# Redesigning a minibinder against dynein light chain

Target, dynein light chain: MSDAKVESPAAANAPANGTKPVERKVVVKSVDMSDEMRTDAIKIITDAFDANTIEKDIAANIKRECDRKFGATWHVIVGRNFGSYVTHETKHFLFLYVDQTAVMIFKSG

Starting binder: SREELAKKREKEAKEALIENGISEKEAEAISKKAAKELLENDGEAIETVKLKNGKMGAIVFVLDN

A model of the two together, with the target as the first chain:
């Protein structure tokens, strides 16, 4: 039976809170990049969250994959509390949340 | 407090904008707008400005709730 058919009770047939397959809520807040690059970048970002738990490691993973796929040089901030001013190349900026963690990526230099 | 943090970030953003060639008057306006957004928009602010070198400046403030 498809889990999509169970309303509030998807929880009744699904694992309890701590046993559901991991799902991540991605909310894009600001974008200056092509639709194709955005899609690819979101995949890189979500894969980095799947593979790492520490924000520093997530950021490093995202930076390396972006440099590899889109060309150097990318910079990445992952965190819940920061202030920043950055300079970026046009069409190479993305700011989003994965759940409650902010992710900012941009190309500069 | 959030107000104290917003003032600190406003000052830091203004200084950074001036260092990147934005006039003091424009830098003040942008940084004040970002600080206001931070207090009004659930702890986040995003402001962008076109720089004279053809690149973009972006101010991003994030507060944990």
């Amino acid at each position: 039976m498809s889990d999509a058919k169970v309303e509030s009770p998807a929880a009744a047939n699904a694992p309890a809170n701590g046993t559901k397959p991991v799902e991540r809520k991605v909310v894009v807040k600001s974008v200056d990049m092509s639709d194709e690059m955005r899609t690819d970048a979101i995949k890189i970002i979500t894969d980095a969250f799947d593979a790492n738990t520490i924000e520093k490691d997530i950021a490093a993973n995202i930076k390396r994959e972006c440099d590899r796929k889109f060309g150097a040089t990318w910079h990445v901030i992952v965190g819940r509390n920061f202030g920043s001013y950055v300079t970026h190349e046009t069409k190479h900026f993305l700011f989003l949340y994965v759940d409650q963690t902010a992710v900012m990526i941009f190309k500069s230099g | 407090s959030r107000e104290e943090l917003a003032k600190k970030r406003e000052k830091e953003a203004k200084e950074a904008l001036i260092e990147n060639g934005i006039s003091e008057k424009e830098a003040e306006a942008i940084s004040k707008k970002a600080a206001k957004e931070l207090l009004e928009n659930d702890g986040e602010a995003i402001e962008t400005v076109k720089l004279k070198n053809g690149k973009m400046g972006a101010i991003v403030f994030v507060l944990d709730n």

All structures and changes in binding described here were computed, not measured.

1. Predicted engagement of the target by the variant with glutamine in place of Leu51 intensified. Leucine, on the binder's first strand, had only rested against the target's Thr87. Glutamine kept that contact and hydrogen-bonded to the target's Tyr85 and Thr87, suggesting that an amide suited this hydroxyl-bearing patch. This variant became the working design.

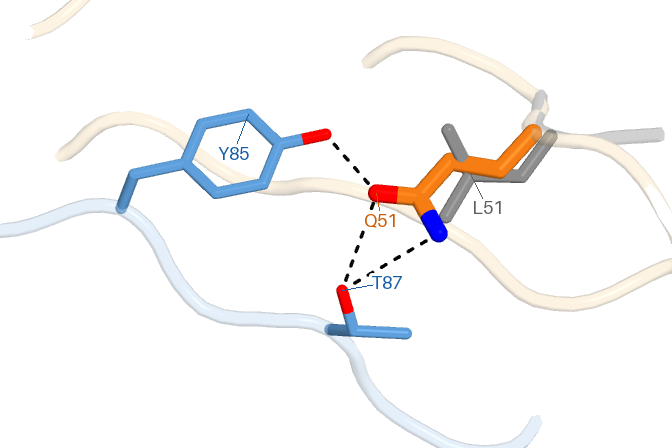
Glutamine (orange) in place of Leu51 (gray), with target Tyr85 and Thr87 (blue). Only one of the repeated predictions is pictured each time, with dashes for its possible hydrogen bonds; the text goes by what most predictions agree on, which may be fewer bonds.

2. With aspartate in place of Asn20, arginine in place of Lys50 and alanine in place of Gly57, the binder was predicted to bind far less tightly. Asp20, on the first helix, gained a hydrogen bond to the target's Tyr85, while position 50 still made no lasting contact. Ala57, on the second strand, pressed on that tyrosine, which glycine had only grazed, and binder Arg9 stopped packing against target Phe82. No single swap could be blamed, and none was kept.

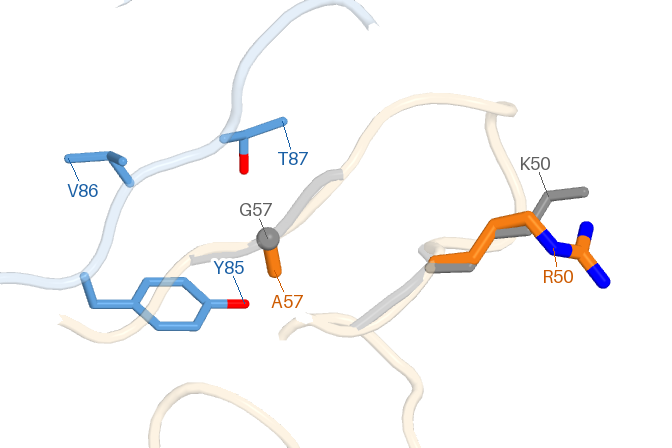
Alanine in place of Gly57 and arginine in place of Lys50, with target Tyr85, Val86 and Thr87.

3. The binder with glutamine in place of Glu44, valine in place of Ile46 and glutamine in place of Asn65 outperformed the working design in predicted binding. On the first strand, Gln44 lay against the target's Lys29 and Tyr97, giving up glutamate's salt bridge to the former and hydrogen bond to the latter. Val46 still reached target Ser30 and Phe95 but not Phe93, and position 65 stayed free. These contacts did not readily explain the gain, but all three swaps were carried forward.

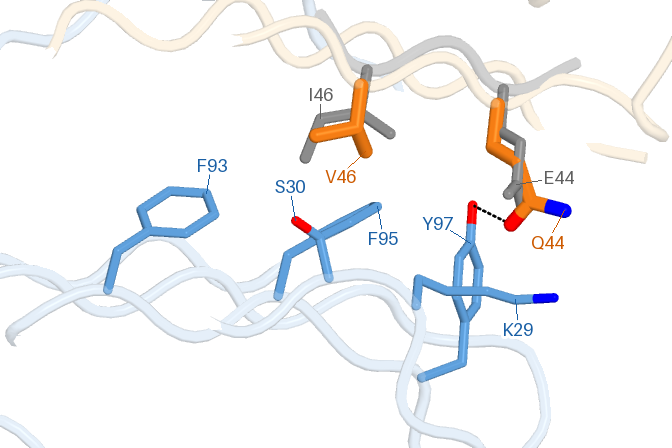
Glutamine in place of Glu44 and valine in place of Ile46, with target Lys29, Ser30, Phe93, Phe95 and Tyr97.

4. Modelled engagement by the variant with aspartate in place of Asn20, serine in place of Asn53 and alanine in place of Gly57 waned sharply. Asp20 and Ala57 again met the target's Tyr85, which lost its hydrogen bond with binder Gln51. Loop residue 53 no longer brushed target Thr87. Suspicion fell on the swaps shared with variant 2, and the working design stood.

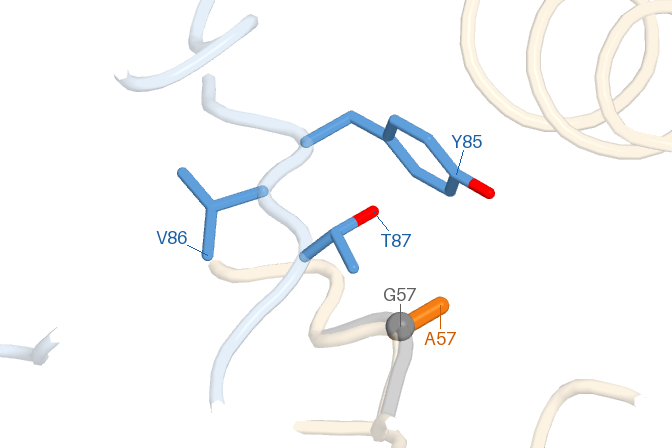
Alanine in place of Gly57 near target Tyr85, Val86 and Thr87, with the old binder laid onto the new pose.

5. Given lysine in place of Leu17, histidine in place of Gly57 and tyrosine in place of Val62, the binder was expected to bind much less tightly. No reliable bound arrangement emerged, so new contacts could not be read. Previously, helical Leu17 had covered the target's Tyr85, and Val62, on the second strand, had nestled among target Arg80, Phe82, Phe95 and Ala102. Added charge or bulk may have spoiled the fit, and the swaps were dropped.

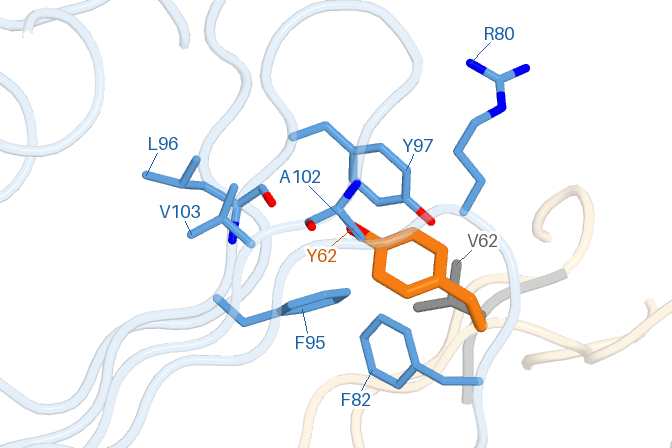
Tyrosine in place of Val62, laid onto the earlier pose, near target Arg80, Phe82, Phe95, Tyr97 and Ala102.

6. The binder with alanine in place of Val46, leucine in place of Gly57 and threonine in place of Ala58 fell far below the working design in computed affinity. Ala46 lost the target's Ser30, and Leu57 found little to pack against. Thr58 kept its backbone bond to target Val86 and added a hydrogen bond to His88. Binder Ala13 and Phe61 picked up target Tyr85, while binder Arg9 released target Asn81 and Phe82, suggesting a shifted fit. Nothing was retained.

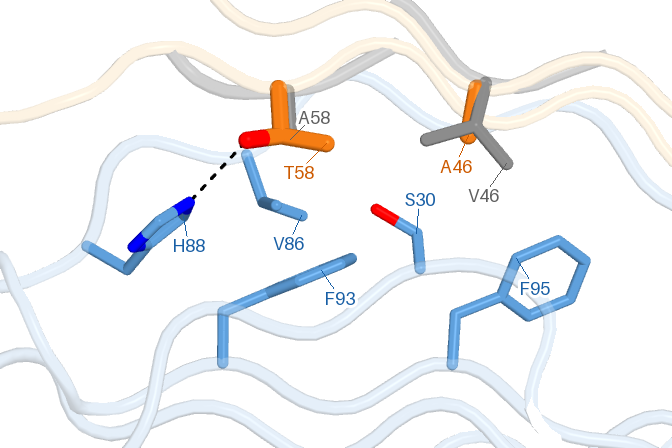
Threonine in place of Ala58 and alanine in place of Val46, with target Ser30, Val86, His88, Phe93 and Phe95.

7. Predicted engagement by the variant with only alanine in place of Gly57 dropped steeply. Alanine pressed on the target's Tyr85, while binder Arg9 lost its hold on target Phe82 and binder Gln51 stopped packing on target Thr87. Glycine, having no side chain, probably allowed a close approach or backbone shape that even a methyl group disturbed. This swap alone could have accounted for variants 2 and 4, and glycine stayed.

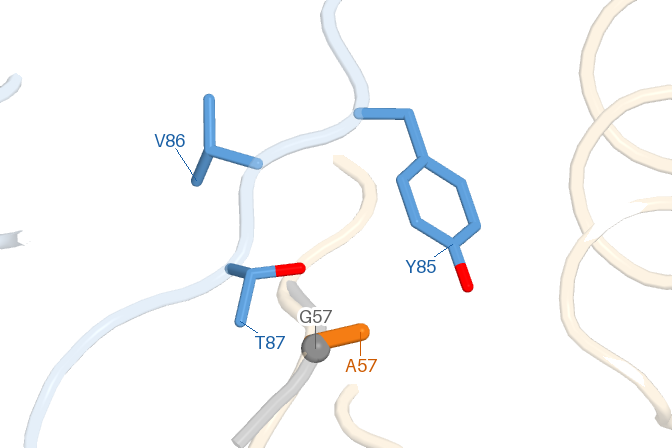
Alanine in place of Gly57, with target Tyr85, Val86 and Thr87.

8. With aspartate in place of Glu24, alanine in place of Val46 and lysine in place of Met56, the binder was predicted to hold the target far less tightly. Position 24, on the second helix, remained outside the interface, and Ala46 again lost target Ser30. Lys56, on the second strand, kept the backbone bond to target His88 but traded packing on Thr90 for a salt bridge with Asp32. Exposed charge pairs often yield little because water competes for them, though the cause here was not isolated. The variant was set aside.

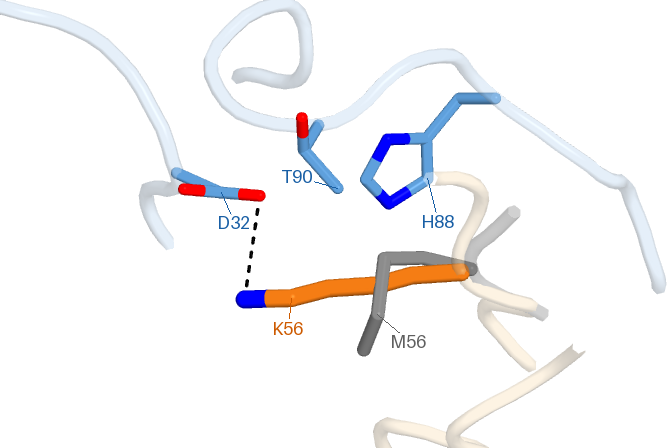
Lysine in place of Met56, with target Asp32, His88 and Thr90.

9. The binder with only aspartate in place of Asn20 roughly matched the working design in predicted binding. Aspartate lay against the target's Tyr85, as asparagine had, and added a hydrogen bond to it, perhaps offset by the cost of stripping water from a charge. The swap was not adopted here, but it pointed further toward Ala57 as the problem in variants 2 and 4.

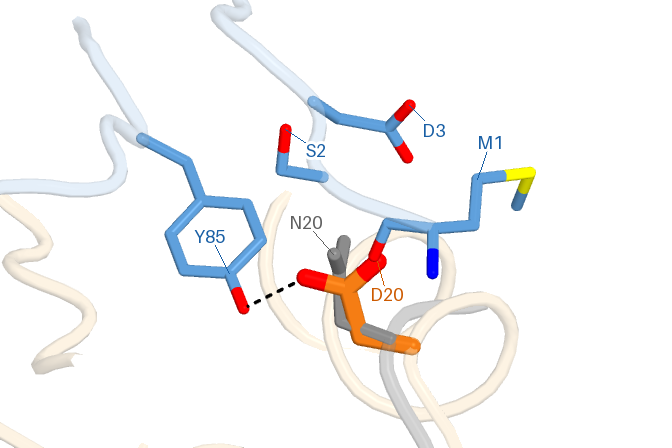
Aspartate in place of Asn20, with target Met1, Ser2, Asp3 and Tyr85 and the old binder laid onto the new pose.

10. Computed engagement by the variant with isoleucine in place of Ala16, alanine in place of Val46 and tyrosine in place of Val62 persisted about unchanged. Ile16, on the first helix, still touched the target's Tyr85, and Ala46 kept only target Phe95. Tyr62 lost valine's backbone bond to target Phe82, but lay against Asn81 and Phe82 and hydrogen-bonded to Tyr97. Binder Arg9 lost its hydrogen bonds, while binder Thr48 and Gln65 bonded to target His88 and Asn81, respectively. Gains may have balanced losses, and the working design remained.

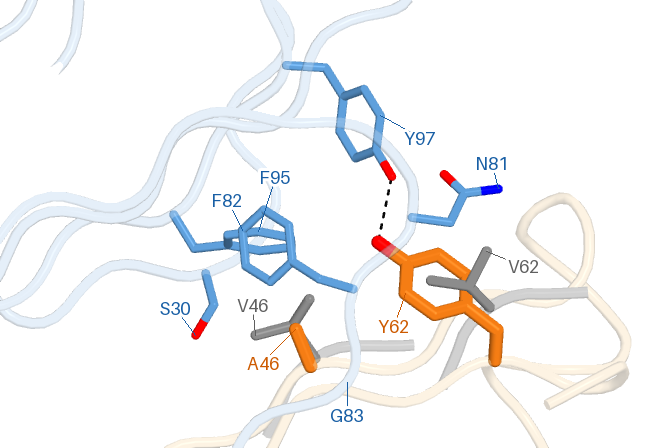
Tyrosine in place of Val62 and alanine in place of Val46 near target Ser30, Asn81, Phe82, Phe95 and Tyr97, with the old binder laid onto the new pose.

11. The binder with leucine in place of Val49, arginine in place of Lys55 and histidine in place of Asp64 trailed the working design badly in modelled affinity. Strand positions 49 and 55 contacted the target much as before. His64, in the terminal loop, preserved the packing and backbone bond with target Arg80 but lost the salt bridge. A mostly neutral histidine partners arginine less well than a carboxylate, a plausible but unproven cause. All three swaps were discarded.

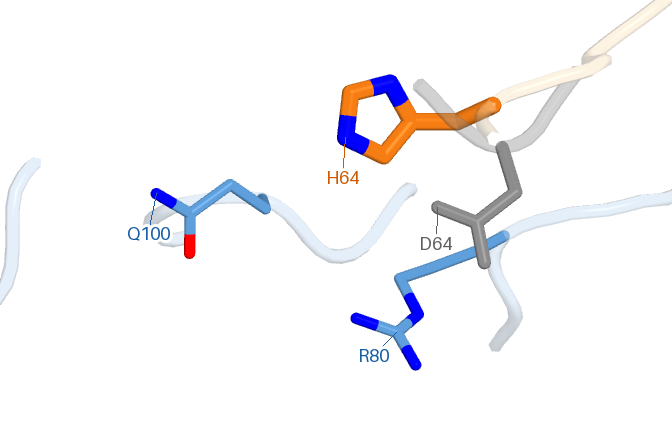
Histidine in place of Asp64, with target Arg80 and Gln100.

12. Predicted engagement by the variant with glycine in place of Ala16, aspartate in place of Asn20 and leucine in place of Gln51 strengthened. Asp20 now hydrogen-bonded to the target's Tyr85 and Thr87, taking over from Gln51, while Leu51 only skimmed them. Gly16 and binder Ile59 eased off that tyrosine, and binder Phe61 settled against target Gly83. Since aspartate alone had made little difference, the accompanying swaps may have opened the patch to it. This became the working design.

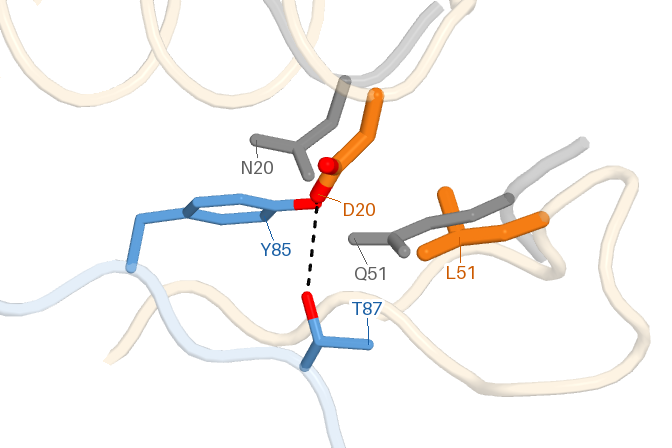
Aspartate in place of Asn20 and leucine in place of Gln51, with target Tyr85 and Thr87.

13. Given lysine in place of Arg9, glutamine in place of Gly16 and aspartate in place of Gly57, the binder was expected to bind far more weakly. Lys9, on the first helix, kept none of arginine's contacts with target Asn81, Phe82 and Gly83. Gln16 leaned on target Tyr85, and Asp57 hydrogen-bonded to it and Thr87, but binder Val60 lost a hydrogen bond to target Ser84. The result fitted a need for glycine at 57, although the other swaps could have contributed. None was kept.

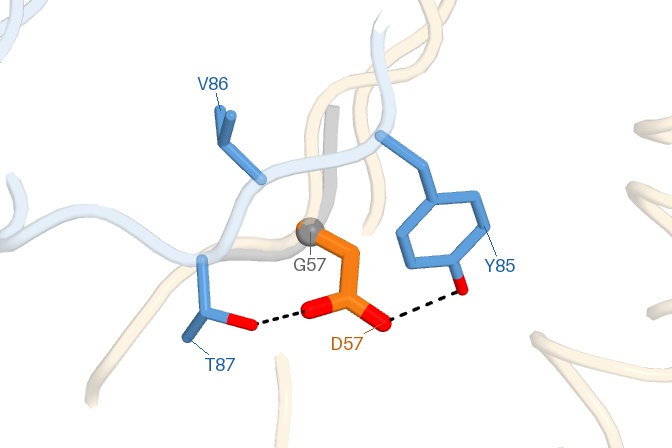
Aspartate in place of Gly57, with target Tyr85, Val86 and Thr87.

14. The binder with serine in place of Lys55 was about level with the working design in predicted affinity. Lysine, early in the second strand, had rested on the target's Thr87, whereas the shorter serine merely grazed Thr87 and His88. That packing apparently contributed little, and the working design kept its lysine.

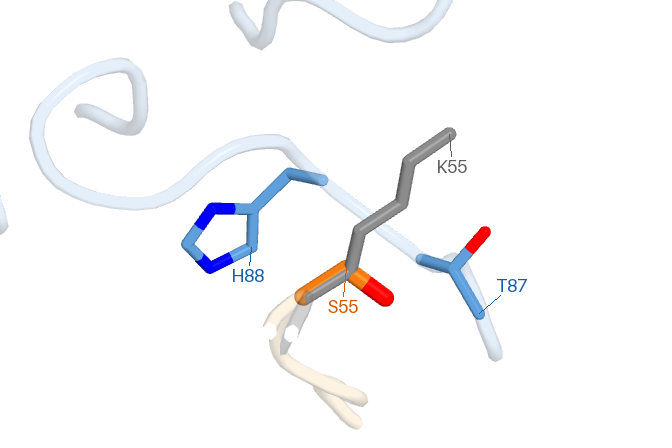
Serine in place of Lys55, with target Thr87 and His88.

15. Modelled engagement by the variant with alanine in place of Gly43, asparagine in place of Val62 and serine in place of Asp64 waned greatly. The binder could not be placed on the target with confidence. Asn62 may have brought an amide into a largely nonpolar site, Ser64 could offer no charge to target Arg80, and Ala43 might have strained the loop near target Tyr97. These possibilities could not be separated, and the variant was dropped.

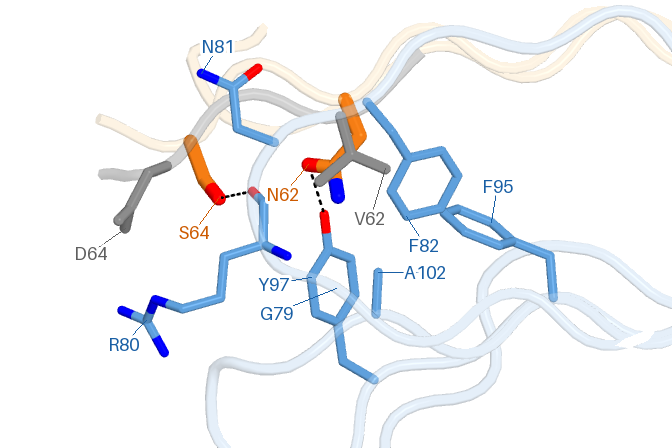
Asparagine in place of Val62 and serine in place of Asp64, near target Arg80, Phe82, Phe95, Tyr97 and Ala102.

16. With proline in place of Gly54, the binder was predicted to bind far less tightly. Again, no dependable complex emerged. Glycine had only brushed the target's Thr90 at the start of the second strand, so the trouble probably lay in the backbone, where proline restricts rotation and removes a hydrogen-bond donor. Glycine was retained.

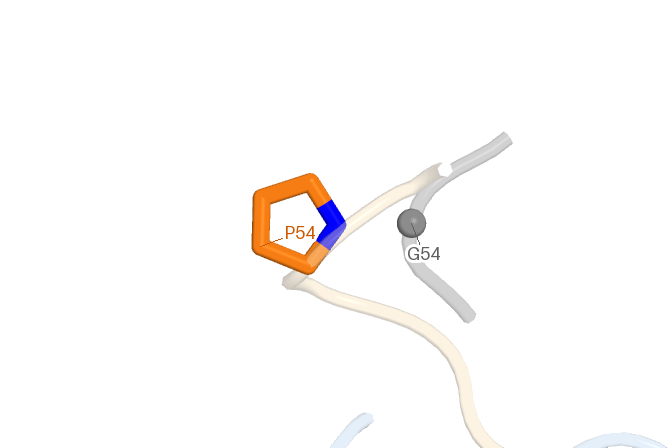
Proline in place of Gly54, with no target residue close enough to draw.

The best design overall was variant 12, predicted to bind far better than the start. It carried Gly16, Asp20, Gln44, Val46 and Gln65, with the original Leu51 restored.

Final binder: SREELAKKREKEAKEGLIEDGISEKEAEAISKKAAKELLENDGQAVETVKLKNGKMGAIVFVLDQ

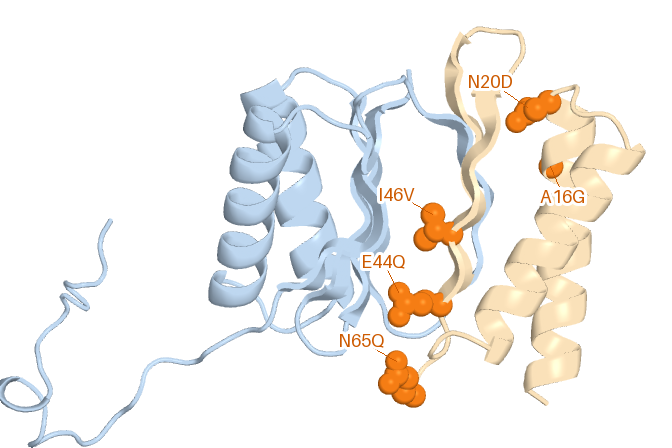
The final complex, with the target pale blue, the binder pale orange and side chains that differ from the start as orange spheres.

The predictions favored a binder that extended the target's sheet, with backbone bonds from binder Met56, Ala58, Val60, Val62 and Asp64 to target His88, Val86, Ser84, Phe82 and Arg80, respectively. Compact nonpolar side chains at binder positions 46, 58, 60 and 62 covered the target's Phe82, Phe93 and Phe95, although Ala46 and Tyr62 were tolerated in one combination. Glycine at 57 was the clearest preference.

Around that strand, the predictions favored a hydrogen-bonding partner for both Tyr85 and Thr87 of the target, supplied by binder Gln51 or by Asp20 alongside Gly16 and Leu51. Methionine at 56, an acid at 64 and glutamine at 44 had support only from combined swaps. Binder Arg9 gripped target Asn81 and Phe82, though one variant lost that grip without net cost. The changes to avoid were any side chain at 57, proline at 54 and, less certainly, a small polar residue at 62 or lysine at 56.